The target is the ribosomal processing cysteine protease Prp from Eubacteriales.

Target sequence: MTTVTFFKSDDIICGFEISGHSDYAEEGSDIVCAAISSAAYMTANTITEVLHINAQVTEDDGLMKVRMSPNDALKACDILSGLKLHLTALSEQYKNHIKVKFSEV

Starting minibinder: SNNISEKDRRLVLPVARAQAGLISFLKRKIKSSKDSKRLRAQLAHVYSSFLRLIKYLEEEDVEEFYAIIQ

A model of the two together, with the target as the first chain:
Amino acid sequence: MTTVTFFKSDDIICGFEISGHSDYAEEGSDIVCAAISSAAYMTANTITEVLHINAQVTEDDGLMKVRMSPNDALKACDILSGLKLHLTALSEQYKNHIKVKFSEV
Amino acid sequence: SNNISEKDRRLVLPVARAQAGLISFLKRKIKSSKDSKRLRAQLAHVYSSFLRLIKYLEEEDVEEFYAIIQ
């Protein structure tokens, strides 16, 4: 099970976290994990390397987290909304592998 | 040996292609960066994931993706 958490502040997405299995727990789970992390890396790299936002990016085994200030989040709102749409659609195809949730910060 | 659904199989190819592009980008970025520790960690993760995914692909596709990585 991979959990995608979008962090919100006053209805503005200001970050996200990908957490869950980092190994071969289930047949096909490595494919789903790769699809999620590919989208997450594209989003994070767009924020830091294209938009030049100084976001807080943390990566550990089984965890990827991106946070930024509400003002910076306004500059990244389109790419963050795109990630939300993408991972929500993917989660509907993989309900037993992906959980998408929101957390107020 | 790789028993995955047709739904999963249709996902493998575009994801592996994106991973190959990301690996290529990270290799270039690391060469031009004085502080590359975080980029190297990202590269190691993506490359490991890529190696796991290409096991589901035809040899012709795998060869194409290694050419992208170069």

Nothing here was measured: all structures and effects on binding are computed predictions.

## Round 1: R52N

For R52N, predicted binding is about level with the parent sequence, which is retained. On the binder's second helix, R52 only grazes target Y24 and D30, and asparagine makes no lasting contact, so there seems little to lose here.

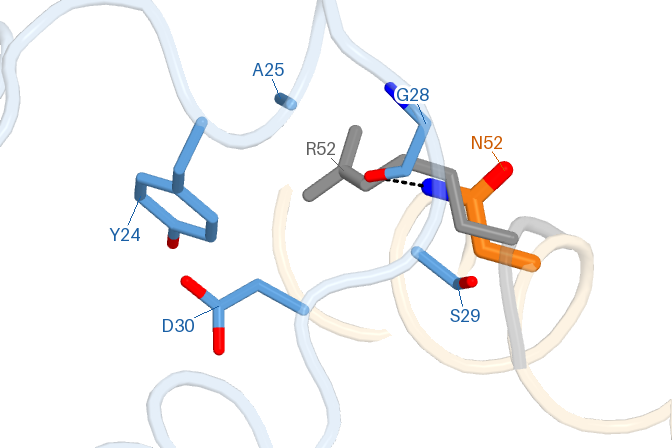
R52N near target Y24 and D30, with the old side chain gray, the new one orange and target residues blue. These views use one predicted model apiece and draw its polar contacts as dashes; the text follows the consensus of the predictions, so the two can differ.

## Round 2: A18L + A41R

Relative to the parent sequence, A18L + A41R makes the modelled interaction stronger, and both replacements carry forward. In the first helix, L18 rests against target S38, which alanine hardly reached, and binder L22 gains contacts with target S38 and M42. In the second, R41 just reaches target E59. Fuller packing is a plausible cause, though neither replacement is tested alone.

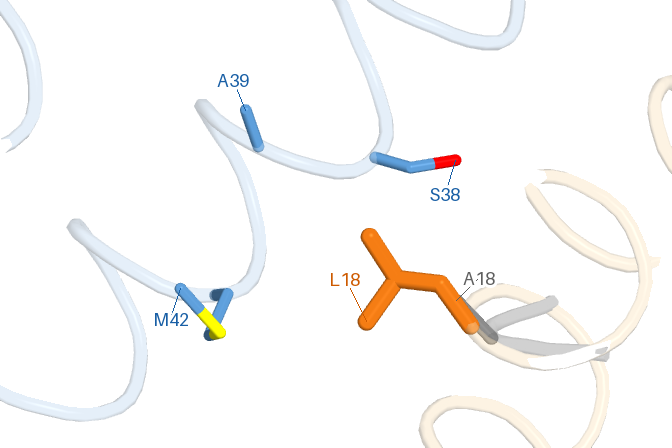
A18L beside target S38, A39 and M42.

## Round 3: L11K + L22A

If L11K + L22A is introduced, binding is expected to suffer badly. Both leucines are on the first helix, L11 against target I31 and Y94, and L22 against target S38, Y41 and M42. The variant cannot be placed reliably, but adding charge to one hydrophobic patch while hollowing out another is probably costly.

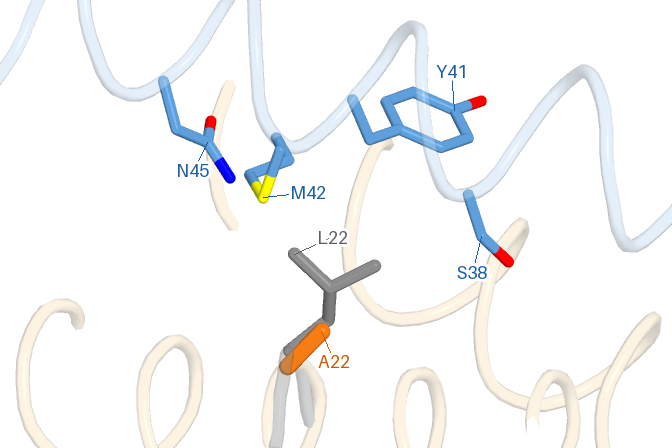
L22A laid onto the parent's pose, with target S38, Y41, M42 and N45.

## Round 4: L11Y + V15E

For L11Y + V15E, the computed result is a loss, with no dependable binding pose. Binder V15, a turn along from L11, normally covers target A34 and A35, which offer a carboxylate no charged partner. Tyrosine might also crowd the space by target I31 and Y94.

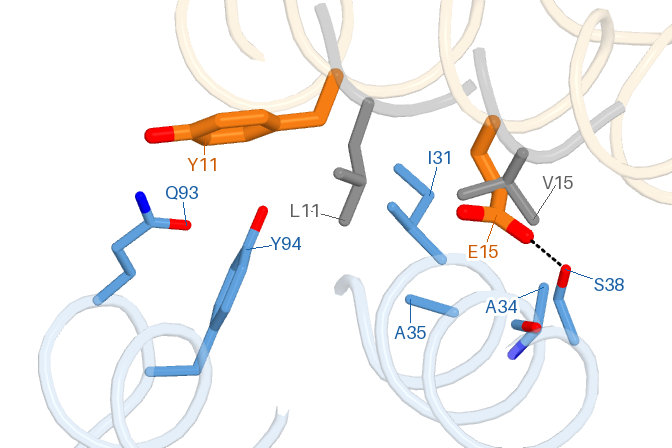
L11Y + V15E with target I31, A34, A35 and Y94.

## Round 5: L11R + L39V

L11R + L39V makes the predicted interaction much weaker and leaves the pose uncertain. As in round 3, a positive charge replaces the leucine facing target I31 and Y94. That makes it a suspect, although shortening second-helix L39, which lies against target E49, could contribute.

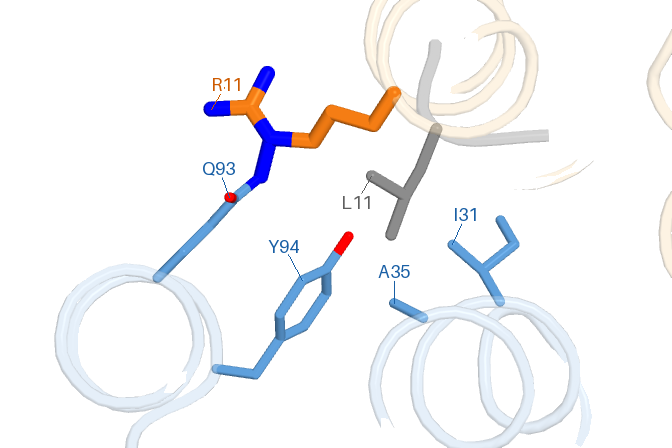
L11R with target I31, A35, Q93 and Y94.

## Round 6: V12A

With V12A, expect essentially no change in binding, so the parent sequence stays. Alanine at this first-helix position still meets target I31, although binder I4 loses its contact there. A smaller nonpolar group appears sufficient.

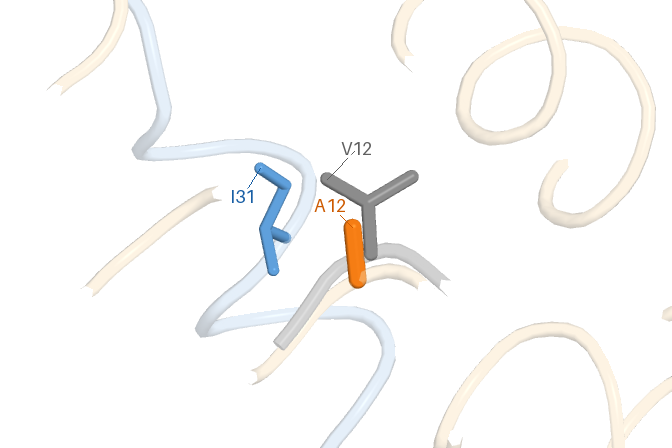
V12A beside target I31.

## Round 7: L22S + Q42K

The prediction for L22S + Q42K is a large loss. In the parent, second-helix Q42 leans on target Y41 and hydrogen-bonds to target N45, while binder L22 also covers that tyrosine. No trustworthy pose emerges, but serine presumably gives up the leucine's packing, and lysine may disturb the hydrogen bond.

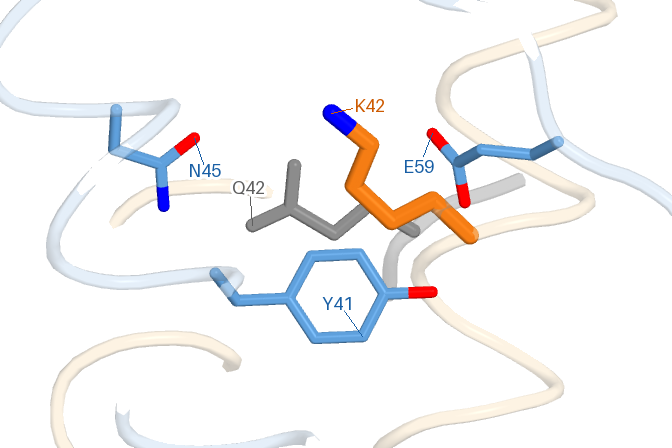
Q42K with target Y41, N45 and E59.

## Round 8: F25Y

Relative to the parent sequence, F25Y weakens modelled binding. First-helix F25 lies against target N45 and E49, whereas tyrosine only skims E49. Binder L22 also loses target M42, and binder K29 its packing with E49. The added hydroxyl seems to fit poorly enough to unsettle its neighbours.

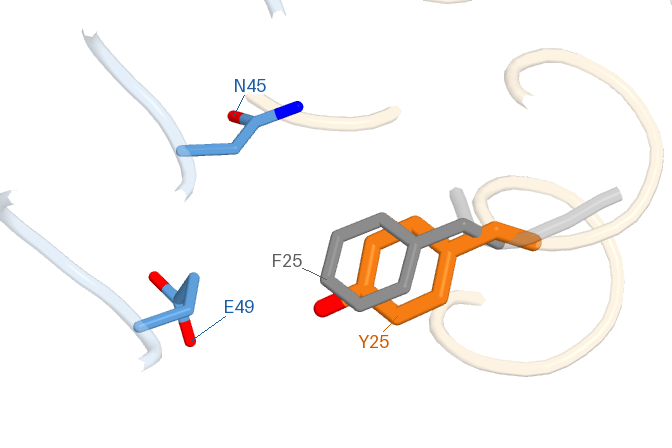
F25Y beside target N45 and E49.

## Round 9: Q19S

If Q19S is introduced, the computed verdict is impaired binding. First-helix Q19 lightly touches target A34 and S38, and serine keeps only the touch on S38. The cost may arise elsewhere: binder L22 no longer covers target Y41, and binder Q42 and H45 lose hydrogen bonds to target N45 and Y41, respectively.

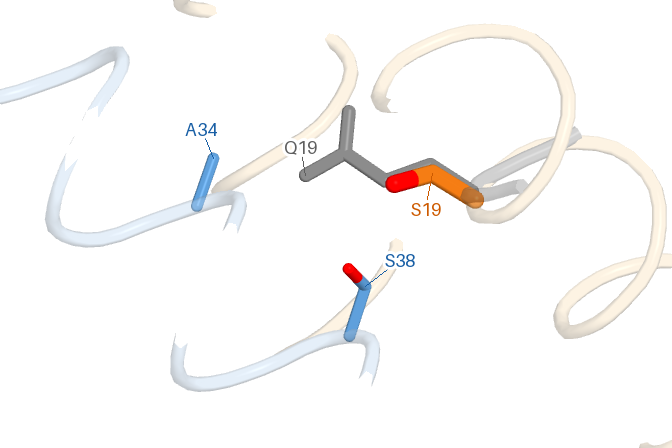
Q19S near target A34 and S38.

## Round 10: V12K

For V12K, predicted binding falls far below the parent sequence, and no reliable pose is found. Valine and alanine both sit comfortably against target I31, so lysine's length or charge probably conflicts with that hydrophobic side chain. Here a single replacement accounts for the whole loss.

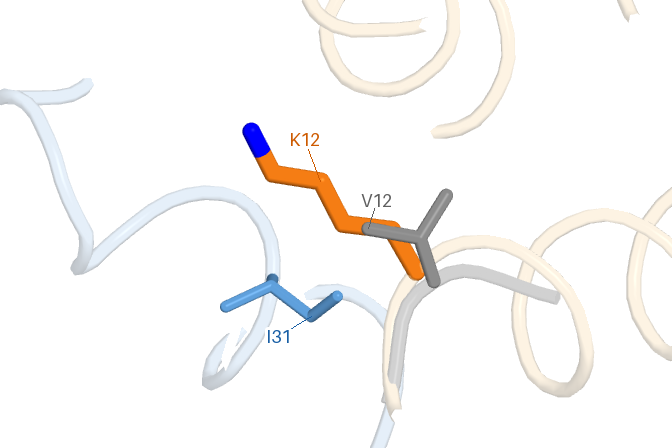
V12K beside target I31.

## Round 11: Q19N + R38K

Q19N + R38K makes the modelled interaction weaker. Binder N19 hydrogen-bonds to target S38, but as with serine, binder L22 loses target Y41 and binder Q42 its bond to target N45. On the second helix, R38's salt bridge to target E49 and packing with target V57 give way to glancing lysine contacts. Either replacement could be responsible.

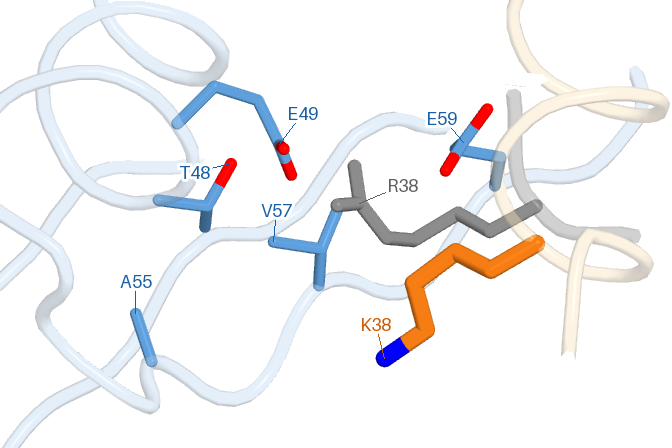
R38K with target T48, E49, A55, V57 and E59.

## Round 12: D8I + L22N

With D8I + L22N, expect severely impaired binding. Isoleucine cannot supply the hydrogen bond from first-helix D8 to target Y94, and asparagine puts a polar amide where leucine covered target Y41 and M42. Both explanations are inferences, since the variant has no convincing pose.

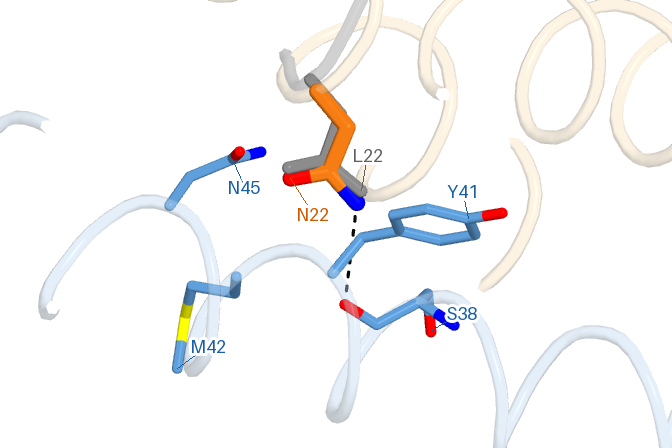
L22N with target S38, Y41, M42 and N45.

## Round 13: Q42D

For Q42D, the predicted result is a large gain, and it joins the parent sequence. Aspartate keeps the contact with target Y41 and the hydrogen bond to target N45, despite sitting near the like charge of target E59. Binder R38 gains a hydrogen bond to N45, and binder K29 one to the target E49 backbone, while binder L22 and F25 shed some packing. The shorter side chain may let this polar network settle better.

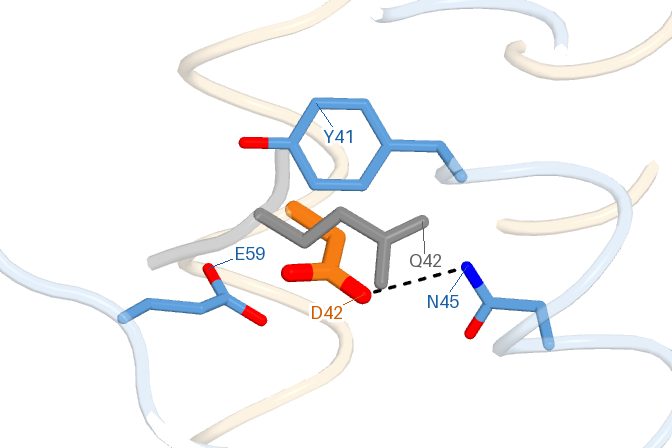
Q42D with target Y41, N45 and E59.

## Round 14: P14S + R40N

P14S + R40N strengthens the computed interaction, and both are kept. Neither position has a persistent target contact before or after, so direct contacts don't explain it. Removing proline may relax the first helix, where D8 gains a hydrogen bond to target Y24 and L11 reaches target A35, but second-helix R40N could matter too.

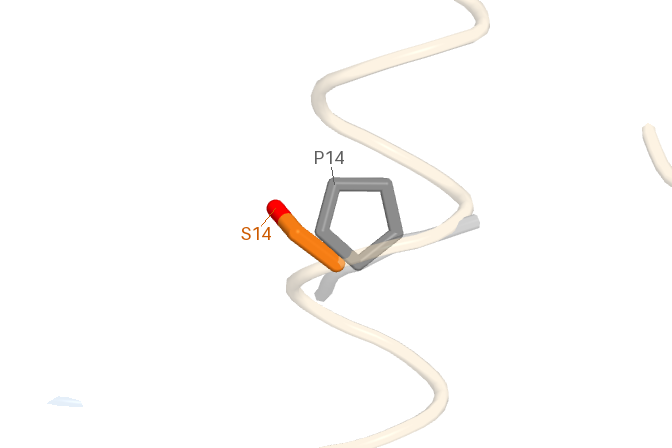
P14S, with no target residue close enough to be drawn.

## Round 15: V15T

If V15T is introduced, binding is predicted to improve, and it carries forward. Threonine covers target A34 and A35 just as valine does, leaving the gain unexplained by contacts. It preserves valine's compact, branched shape, which may be why it suits a site where glutamate was part of a losing pair.

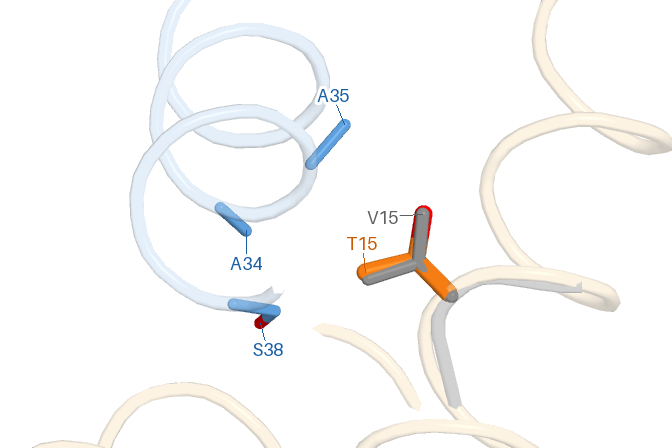
V15T beside target A34, A35 and S38.

## Round 16: D42Q

For the reversion D42Q, the modelled result is a loss, so aspartate stays. Glutamine still meets target Y41 but now misses the hydrogen bond to target N45. Binder Q19 and K29 also lose hydrogen bonds to target S38 and the E49 backbone. New salt bridges to target E49 and D30 apparently don't compensate.

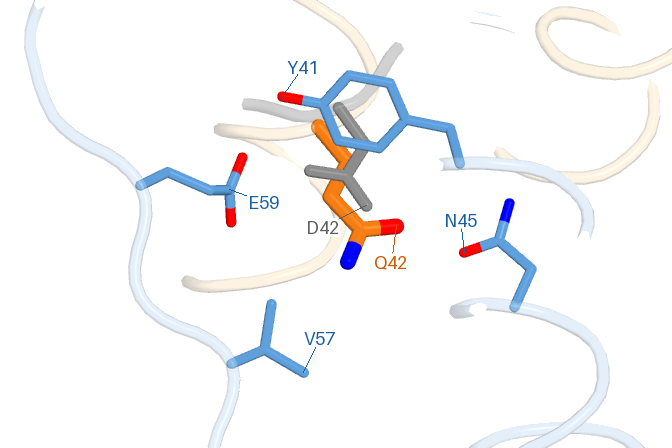
D42Q with target Y41, N45, V57 and E59.

## Round 17: L13E + R52N

L13E + R52N makes the predicted interaction neither clearly stronger nor weaker, and the parent sequence stands. Neither first-helix position 13 nor second-helix position 52 holds a target contact before or after, which probably explains the tolerance.

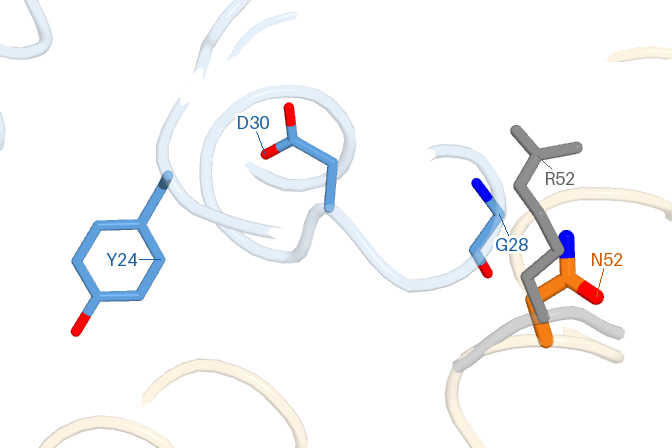
R52N near target Y24, G28 and D30.

## What the target wants

The best design carries P14S + V15T + A18L + R40N + A41R + Q42D and is predicted to bind far better than the start, with a confidently modelled interface.

Final sequence: SNNISEKDRRLVLSTARLQAGLISFLKRKIKSSKDSKRLNRDLAHVYSSFLRLIKYLEEEDVEEFYAIIQ

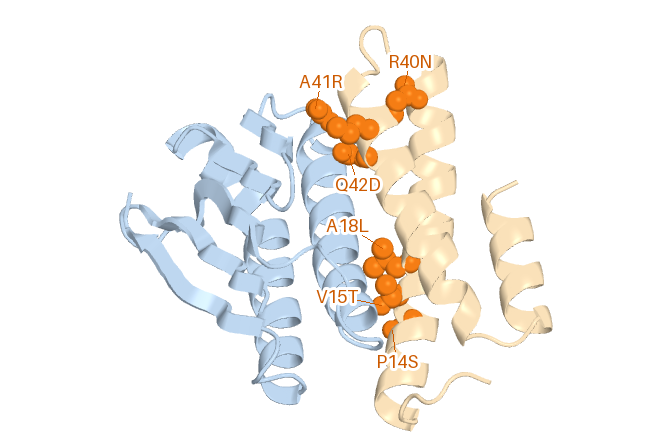
The final complex, with the target pale blue, the binder pale orange and side chains that differ from the start as orange spheres.

The predictions favor nonpolar cover over two target patches. Around target I31, A34, A35 and Y94, use binder L11, a small nonpolar residue at 12 and threonine at 15, backed by L53 and Y56. Around target S38, Y41 and M42, use leucine at binder 18 and 22, and keep F25 nearby against target E49 and V50.

They also favor polar side chains of suitable reach, above all binder D42 for target N45. Binder Q19 serves target S38, binder D8 target Y94, binder K29 and R38 target E49, and binder R41 target E59.

On the binder, avoid lysine at 12, serine at 19, tyrosine at 25 and a return to glutamine at 42. Charge at 11 or 15 and small or polar residues at 22 also look unfavorable, though that evidence comes only from paired replacements.